# Swaps in a minibinder against a Micrococcales glutathione S-transferase

The target was a glutathione S-transferase from Micrococcales, possibly a single domain of it.

Target sequence: MAHRTDWDEALVTGEYRTSTRGASLDDVGFIHASRREQLPAVARFVHAGDTEELCVLVLDSETIEAAGTDVRLEDGGDGQLFPHVFGPIRPEWVHDVLPAVIGADGELRF

Starting binder sequence: GPPPKSPTDFNPDLSDDEILEQARRAVEALPNPEYRREALAAIERAREVIERNPRFAFDALIALPMKFMELERKYQ

The two are predicted to dock like this:
Amino acid sequence: MAHRTDWDEALVTGEYRTSTRGASLDDVGFIHASRREQLPAVARFVHAGDTEELCVLVLDSETIEAAGTDVRLEDGGDGQLFPHVFGPIRPEWVHDVLPAVIGADGELRF
Amino acid sequence: GPPPKSPTDFNPDLSDDEILEQARRAVEALPNPEYRREALAAIERAREVIERNPRFAFDALIALPMKFMELERKYQ
């Protein structure tokens, strides 16, 4: 999930570098991504202070790896594997951009 | 900021320690002691992961709402 303004900026610069909670690729060492089934939990985590427009950037790990950027499924310590992208995301890797909203109940809709 | 209304409500603008403390307060308000015990254990596991591997802090923190959603279904 991404802020729309961060995505719009990436379309101008050619690189999407935002990882988590405003931290960048340079701060964390990777861009944190998620599988589709993990999105509801990610959305609940970011719900409470987030008034900005959101979107889902649909990526294909095979396309990213073919371009020479590593994508690794890594365990954060509870057995859940999250994809980590070890380089900036290029806009041409994004297959689809889906508008997304988090309702007052914390539910993600896209 | 205001305290969370339920264990699935998080404020990402807070520090890692503040997020875990808000989750703990929300979980301790739950009436079911089994639900409360399992949820508190998940919070402690997340704290331990963050202490060992700070780069995985986001992974550890989002695991909590995933676990809380599971527990909510289990103990409805």

All structures and outcomes here were computed rather than measured, and real binding may differ.

## F56L/M66Q

The first mutant changed binder F56, in a loop, and M66, in helix 3. Neither had known contacts, because the starting design could not be placed reliably on the target. Relative to the template, meaning the best design so far, F56L/M66Q was predicted to bind about the same. Its placement was also uncertain, and it was set aside.

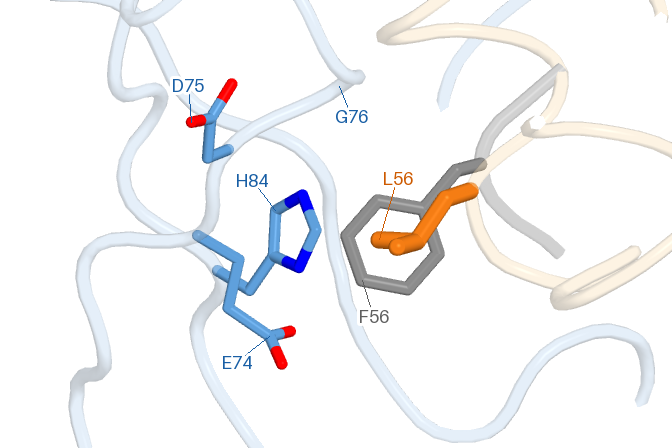
F56L near target E74, D75, G76 and H84, with the old side chain gray, the new one orange and target residues blue. Each close-up shows one of several predicted models, with close polar atoms joined by dashes; a bond that most other predictions lack is treated as absent in the text.

## F56L/D59L

F56L returned alongside a swap of binder D59 in helix 3, whose partners were likewise unknown. All told, this mutant was predicted to bind more weakly, and no dependable pose emerged. Since F56L had also appeared in a neutral pair, suspicion fell on D59L, although neither swap was tested alone.

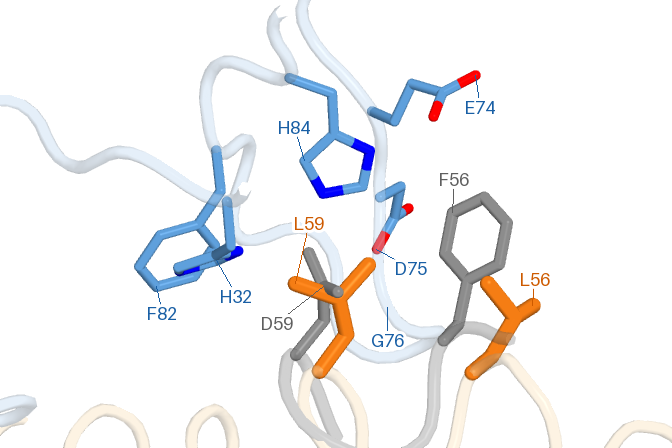
D59L and F56L near target H32, E74, F82 and H84.

## D13Q/D59E

Two binder aspartates without assigned contacts were lengthened: D13 in a loop and D59 again. With these swaps, recognition of the target was expected to deteriorate. Glutamate preserved the charge at 59, hinting that charge alone was insufficient, but the unsettled pose and the second swap left the cause open.

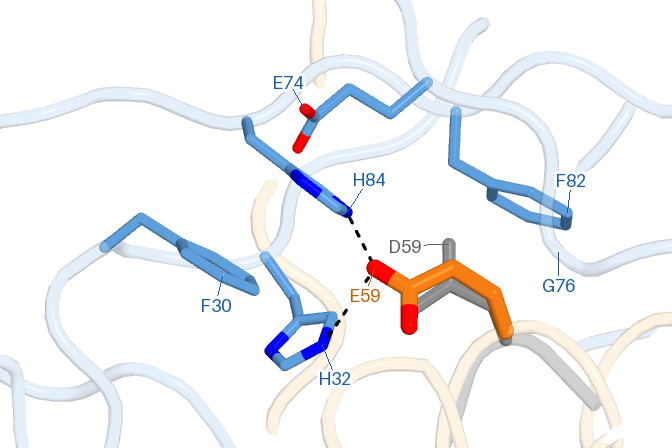
D59E near target F30, H32, F82 and H84.

## N11I/D59N

This mutant made binder loop residue N11 hydrophobic and removed the charge of D59. Neither had a defined partner. With N11I/D59N in place, the target was predicted to be engaged worse than by the template. Asparagine kept roughly the shape of aspartate, but there were no trustworthy contacts to explain the loss.

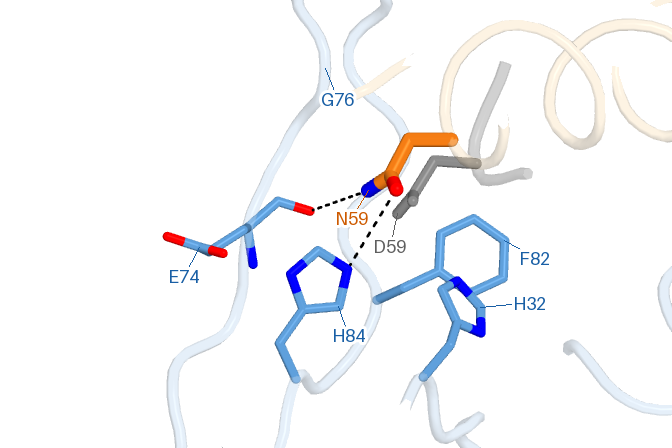
D59N near target H32, G76, F82 and H84.

## F10L/F56D

Two binder loop phenylalanines, both without established contacts, became leucine and aspartate. Relative to the template, F10L/F56D was expected to bind about equally, and it was not kept. This mutant did yield a readable pose, with binder L10 against target F45 and binder D56 close to target E74. A favorable hydrophobic contact may have been offset by repulsion between the two acids.

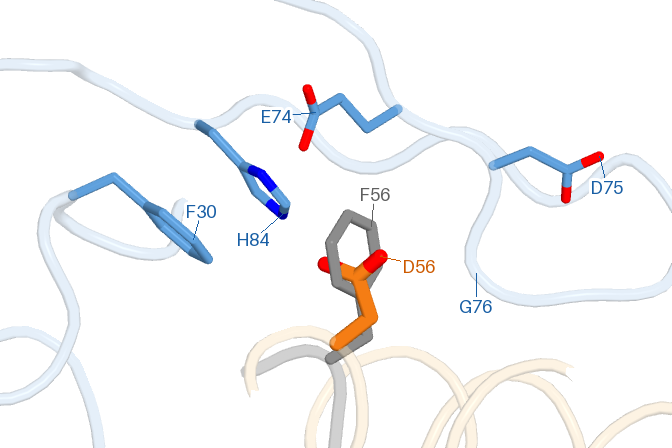
F56D near target F30, E74 and H84.

## R55L/F56Y

Neighboring binder loop residues R55 and F56, whose contacts remained undefined, lost a charge and gained a hydroxyl, respectively. All told, the mutant was predicted to bind about as strongly as the template, which stayed in place. The model offered no firm pose to interpret.

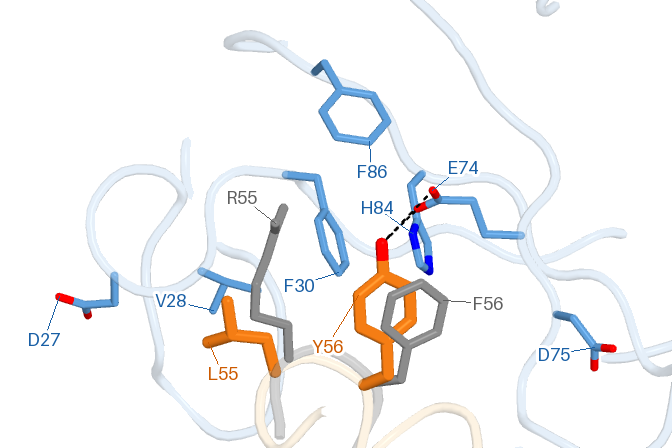
F56Y and R55L near target V28, F30, E74 and H84.

## T8L/F10M

Binder T8 and F10, in the loop before helix 1 and without known partners, both received flexible hydrophobic side chains. Recognition of the target was expected to continue essentially unaltered. The binder still lacked a settled position, and the swaps were dropped.

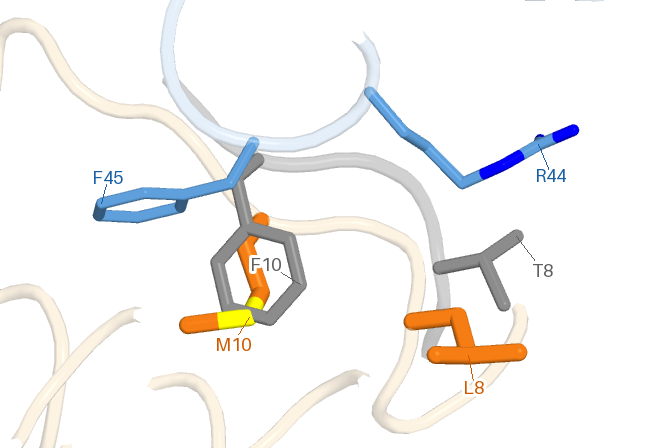
F10M and T8L near target R44 and F45.

## D13N/F56H

Binder D13 lost its charge and F56 took a smaller, polar ring, again with no earlier contacts for comparison. With D13N/F56H in place, the target was predicted to be engaged better, and this mutant became the template.

Binder H56 rested against target F30 and H84, while N13 made no consistent contact. Histidine plausibly suited a site combining aromatic rings with the acidic target E74, where leucine, aspartate and tyrosine had brought no gain in their pairs. Removing the charge at 13 may also have helped.

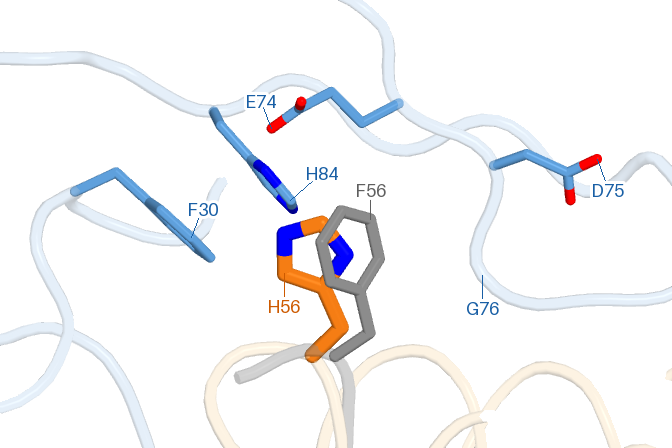
F56H near target F30, E74 and H84.

## V49A/A57P

Binder V49 in helix 2 only grazed target G76, and A57 at the start of helix 3 only grazed target R21. Relative to the template, V49A/A57P was predicted to bind worse. The pose became uncertain again. Such faint contacts explained little, though a shorter side chain or proline's restricted backbone could have disturbed the binder's shape.

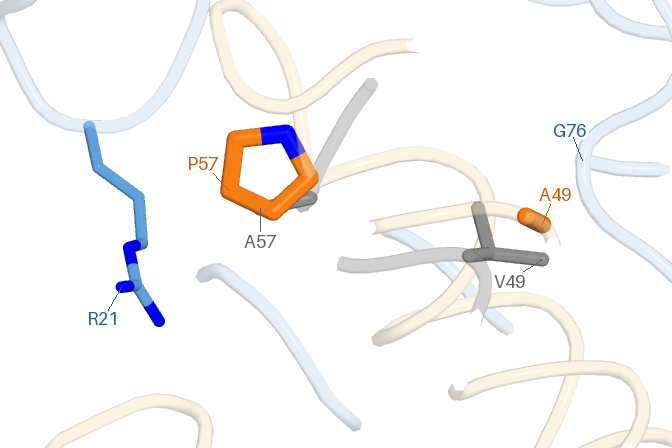
V49A and A57P near target R21 and G76.

## D59S/P65L

Both swaps lay in binder helix 3. D59 hydrogen-bonded to target H32 and H84 and leaned against G76 and F82, while P65 touched target F45. All told, D59S/P65L was predicted to bind far more strongly, and it became the template.

Binder S59 kept both hydrogen bonds and the F82 contact, and L65 spread across target A41, R44 and F45. Binder I19 and F58 also reached target F45, and V49 settled against target G76, although T8 left target F45 and I62 left target V46.

Serine may have fitted a tight polar site better than the larger aspartate, asparagine, glutamate or leucine. Leucine at 65 offered more hydrophobic surface and probably made a more regular helix than proline. Either swap, or both, could have produced the gain.

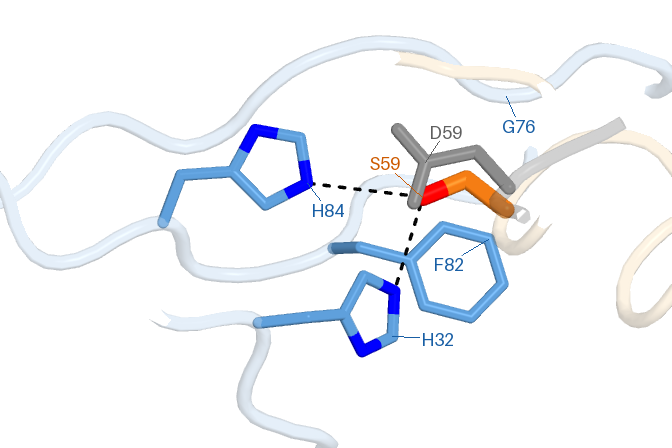
D59S near target H32, G76, F82 and H84.

## I62K/L65V

Binder I62 sat among target A41, V42, F45 and F82, and L65 covered target A41, R44 and F45. With I62K/L65V, recognition was expected to deteriorate, so the template stood.

Binder K62 hydrogen-bonded to target S34 and the A33 backbone but gave up A41 and F45. V65 kept the same partners as leucine. Elsewhere, binder S59 lost its bond to target H32. The new hydrogen bonds probably failed to repay the cost of placing a charge in a hydrophobic patch, and valine's lower helix preference may have added to the loss.

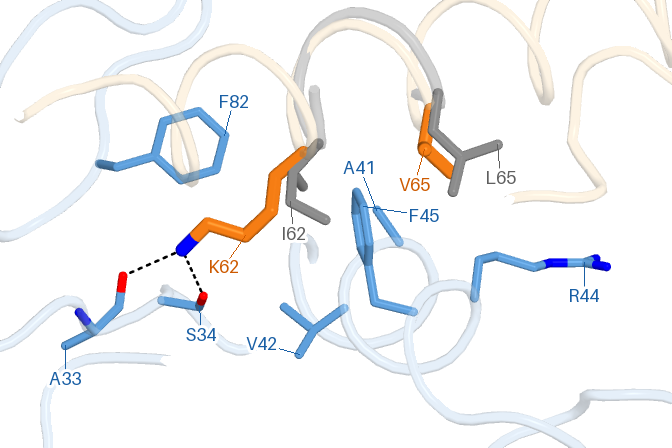
I62K and L65V near target A33, S34, A41, V42, F45 and F82.

## T8N/F58L

Binder T8 hydrogen-bonded to target R44, and F58 in helix 3 nestled among target T20, R21, H32, F45 and V46. With T8N/F58L in place, the target was predicted to be engaged far worse than by the template.

Binder N8 touched R44 without the hydrogen bond, and L58 no longer reached F45 or V46. Binder I62 also slipped off target A41 and F45. Leucine probably filled the site less well than a broad ring, though the lost hydrogen bond could have shared the blame.

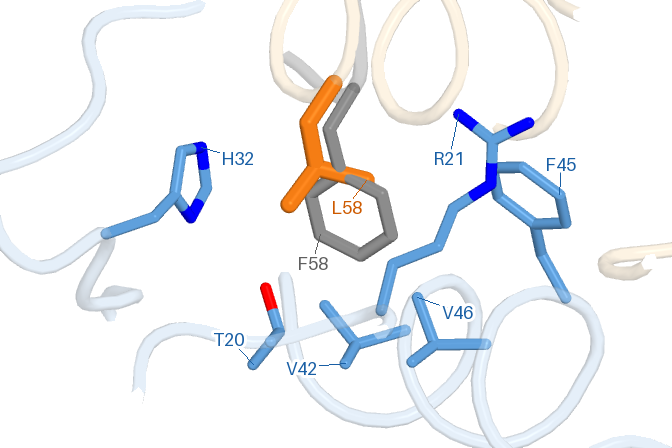
F58L near target T20, R21, H32, F45 and V46.

## V49A/F58M

Binder V49 now lay against target G76, and F58 occupied the site between target R21 and F45. Relative to the template, V49A/F58M was expected to bind worse.

Binder A49 scarcely reached G76. M58 retained all of phenylalanine's partners, but binder I62 lost target A41. Methionine's reach may explain why this loss was milder than the one involving leucine, while its flexible chain may still have fitted less snugly than a ring. V49A could also have caused the decline.

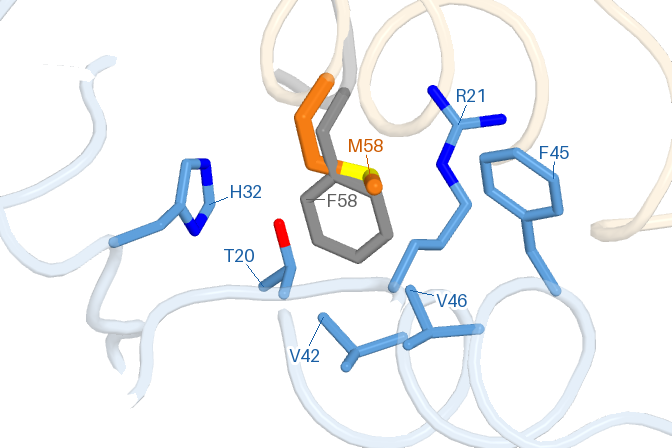
F58M near target T20, R21, H32, F45 and V46.

## D16Y/V49A

Binder D16 in helix 1 formed a salt bridge with target R21, and V49 contacted target G76. All told, D16Y/V49A was predicted to bind far more weakly.

Binder Y16 lay against R21 without a charge to pair with it, and A49 again fell short. New backbone hydrogen bonds from binder P12 and L14 to R21 did not rescue the mutant. The drop exceeded those of the other V49A pairs, suggesting that the salt bridge mattered.

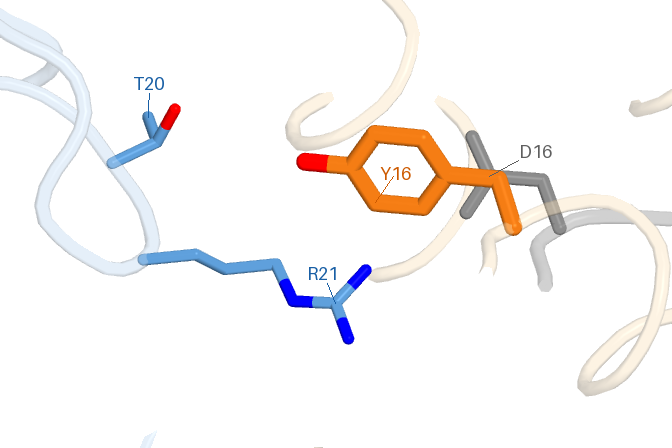
D16Y near target T20 and R21.

## F10L/V49H

Binder F10 rested against target F45, and V49 against target G76. With F10L/V49H, recognition was expected to improve, and both swaps were carried forward.

Binder L10 kept the F45 contact. H49 touched target D75 and G76 and hydrogen-bonded to the D75 backbone. Binder P12 and N13 gained contact with target G49, N13 through a hydrogen bond to its backbone, while binder M66 left target A41 and some packing against target D78 disappeared.

A longer, polar side chain plausibly reached backbone that valine could not bond to and alanine hardly approached. F10L may have helped its own loop settle, so the credit could not be divided.

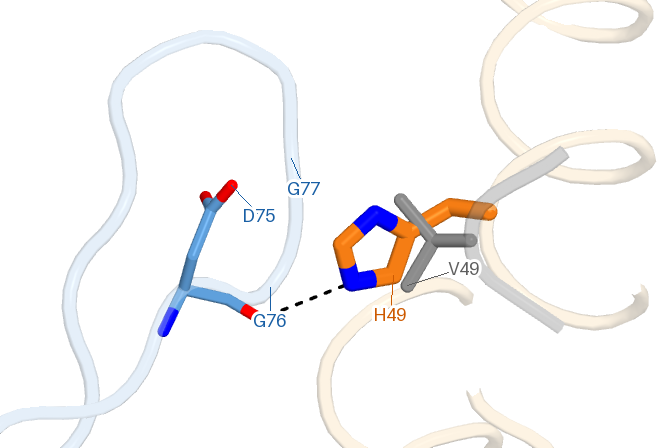
V49H near target D75, G76 and G77.

## L65F/M66K

In this template, binder L65 contacted target A41 and F45, and M66 lay along target Q38 and Q80. With L65F/M66K in place, the target was predicted to be engaged far worse, and the swaps were discarded.

Binder F65 touched R44 and F45 but lost A41, while K66 only brushed A41 and Q80. Binder L10 left target F45, and P12 left target A48 and G49. The bulky ring may have displaced that loop, and lysine apparently replaced methionine's packing poorly.

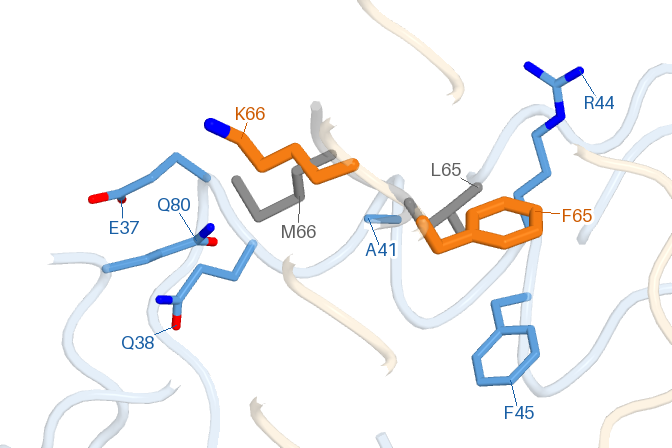
L65F and M66K near target Q38, A41, R44, F45 and Q80.

## What the predictions favor

The best design carried F10L/D13N/V49H/F56H/D59S/P65L. It had a confidently modelled interface and was predicted to bind far better than the start.

Final binder sequence: GPPPKSPTDLNPNLSDDEILEQARRAVEALPNPEYRREALAAIERAREHIERNPRHAFSALIALLMKFMELERKYQ

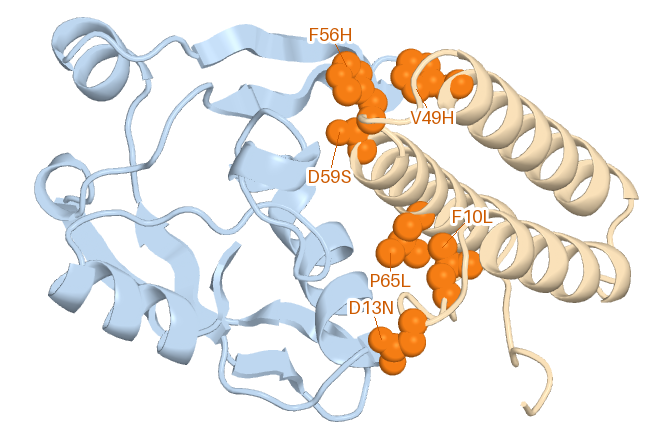
The final complex, with the target pale blue, the binder pale orange and the side chains that differ from the start as orange spheres.

The predictions favored hydrophobic cover for target F45, supplied by binder L10, P12, I19, F58, L61, I62 and L65. Helix 3 carried much of the interface, preferring an aromatic ring at 58, an uncharged hydrophobe at 62, leucine at 65 and methionine over lysine at 66.

Beside that patch, they favored small serine at binder 59 for target H32 and H84, histidine at 56 against target F30 and H84, and histidine at 49 for the target D75 backbone. Around the edge, binder D16 and R45 formed salt bridges with target R21 and D78, respectively, and binder T8 and N13 hydrogen-bonded to target R44 and the G49 backbone.

The binder changes to avoid were alanine at 49, nonaromatic residues at 58, larger residues at 59, lysine at 62 or 66, valine or phenylalanine at 65, and loss of the acid at 16. Because every swap was tested with a partner, each of these preferences remained an inference.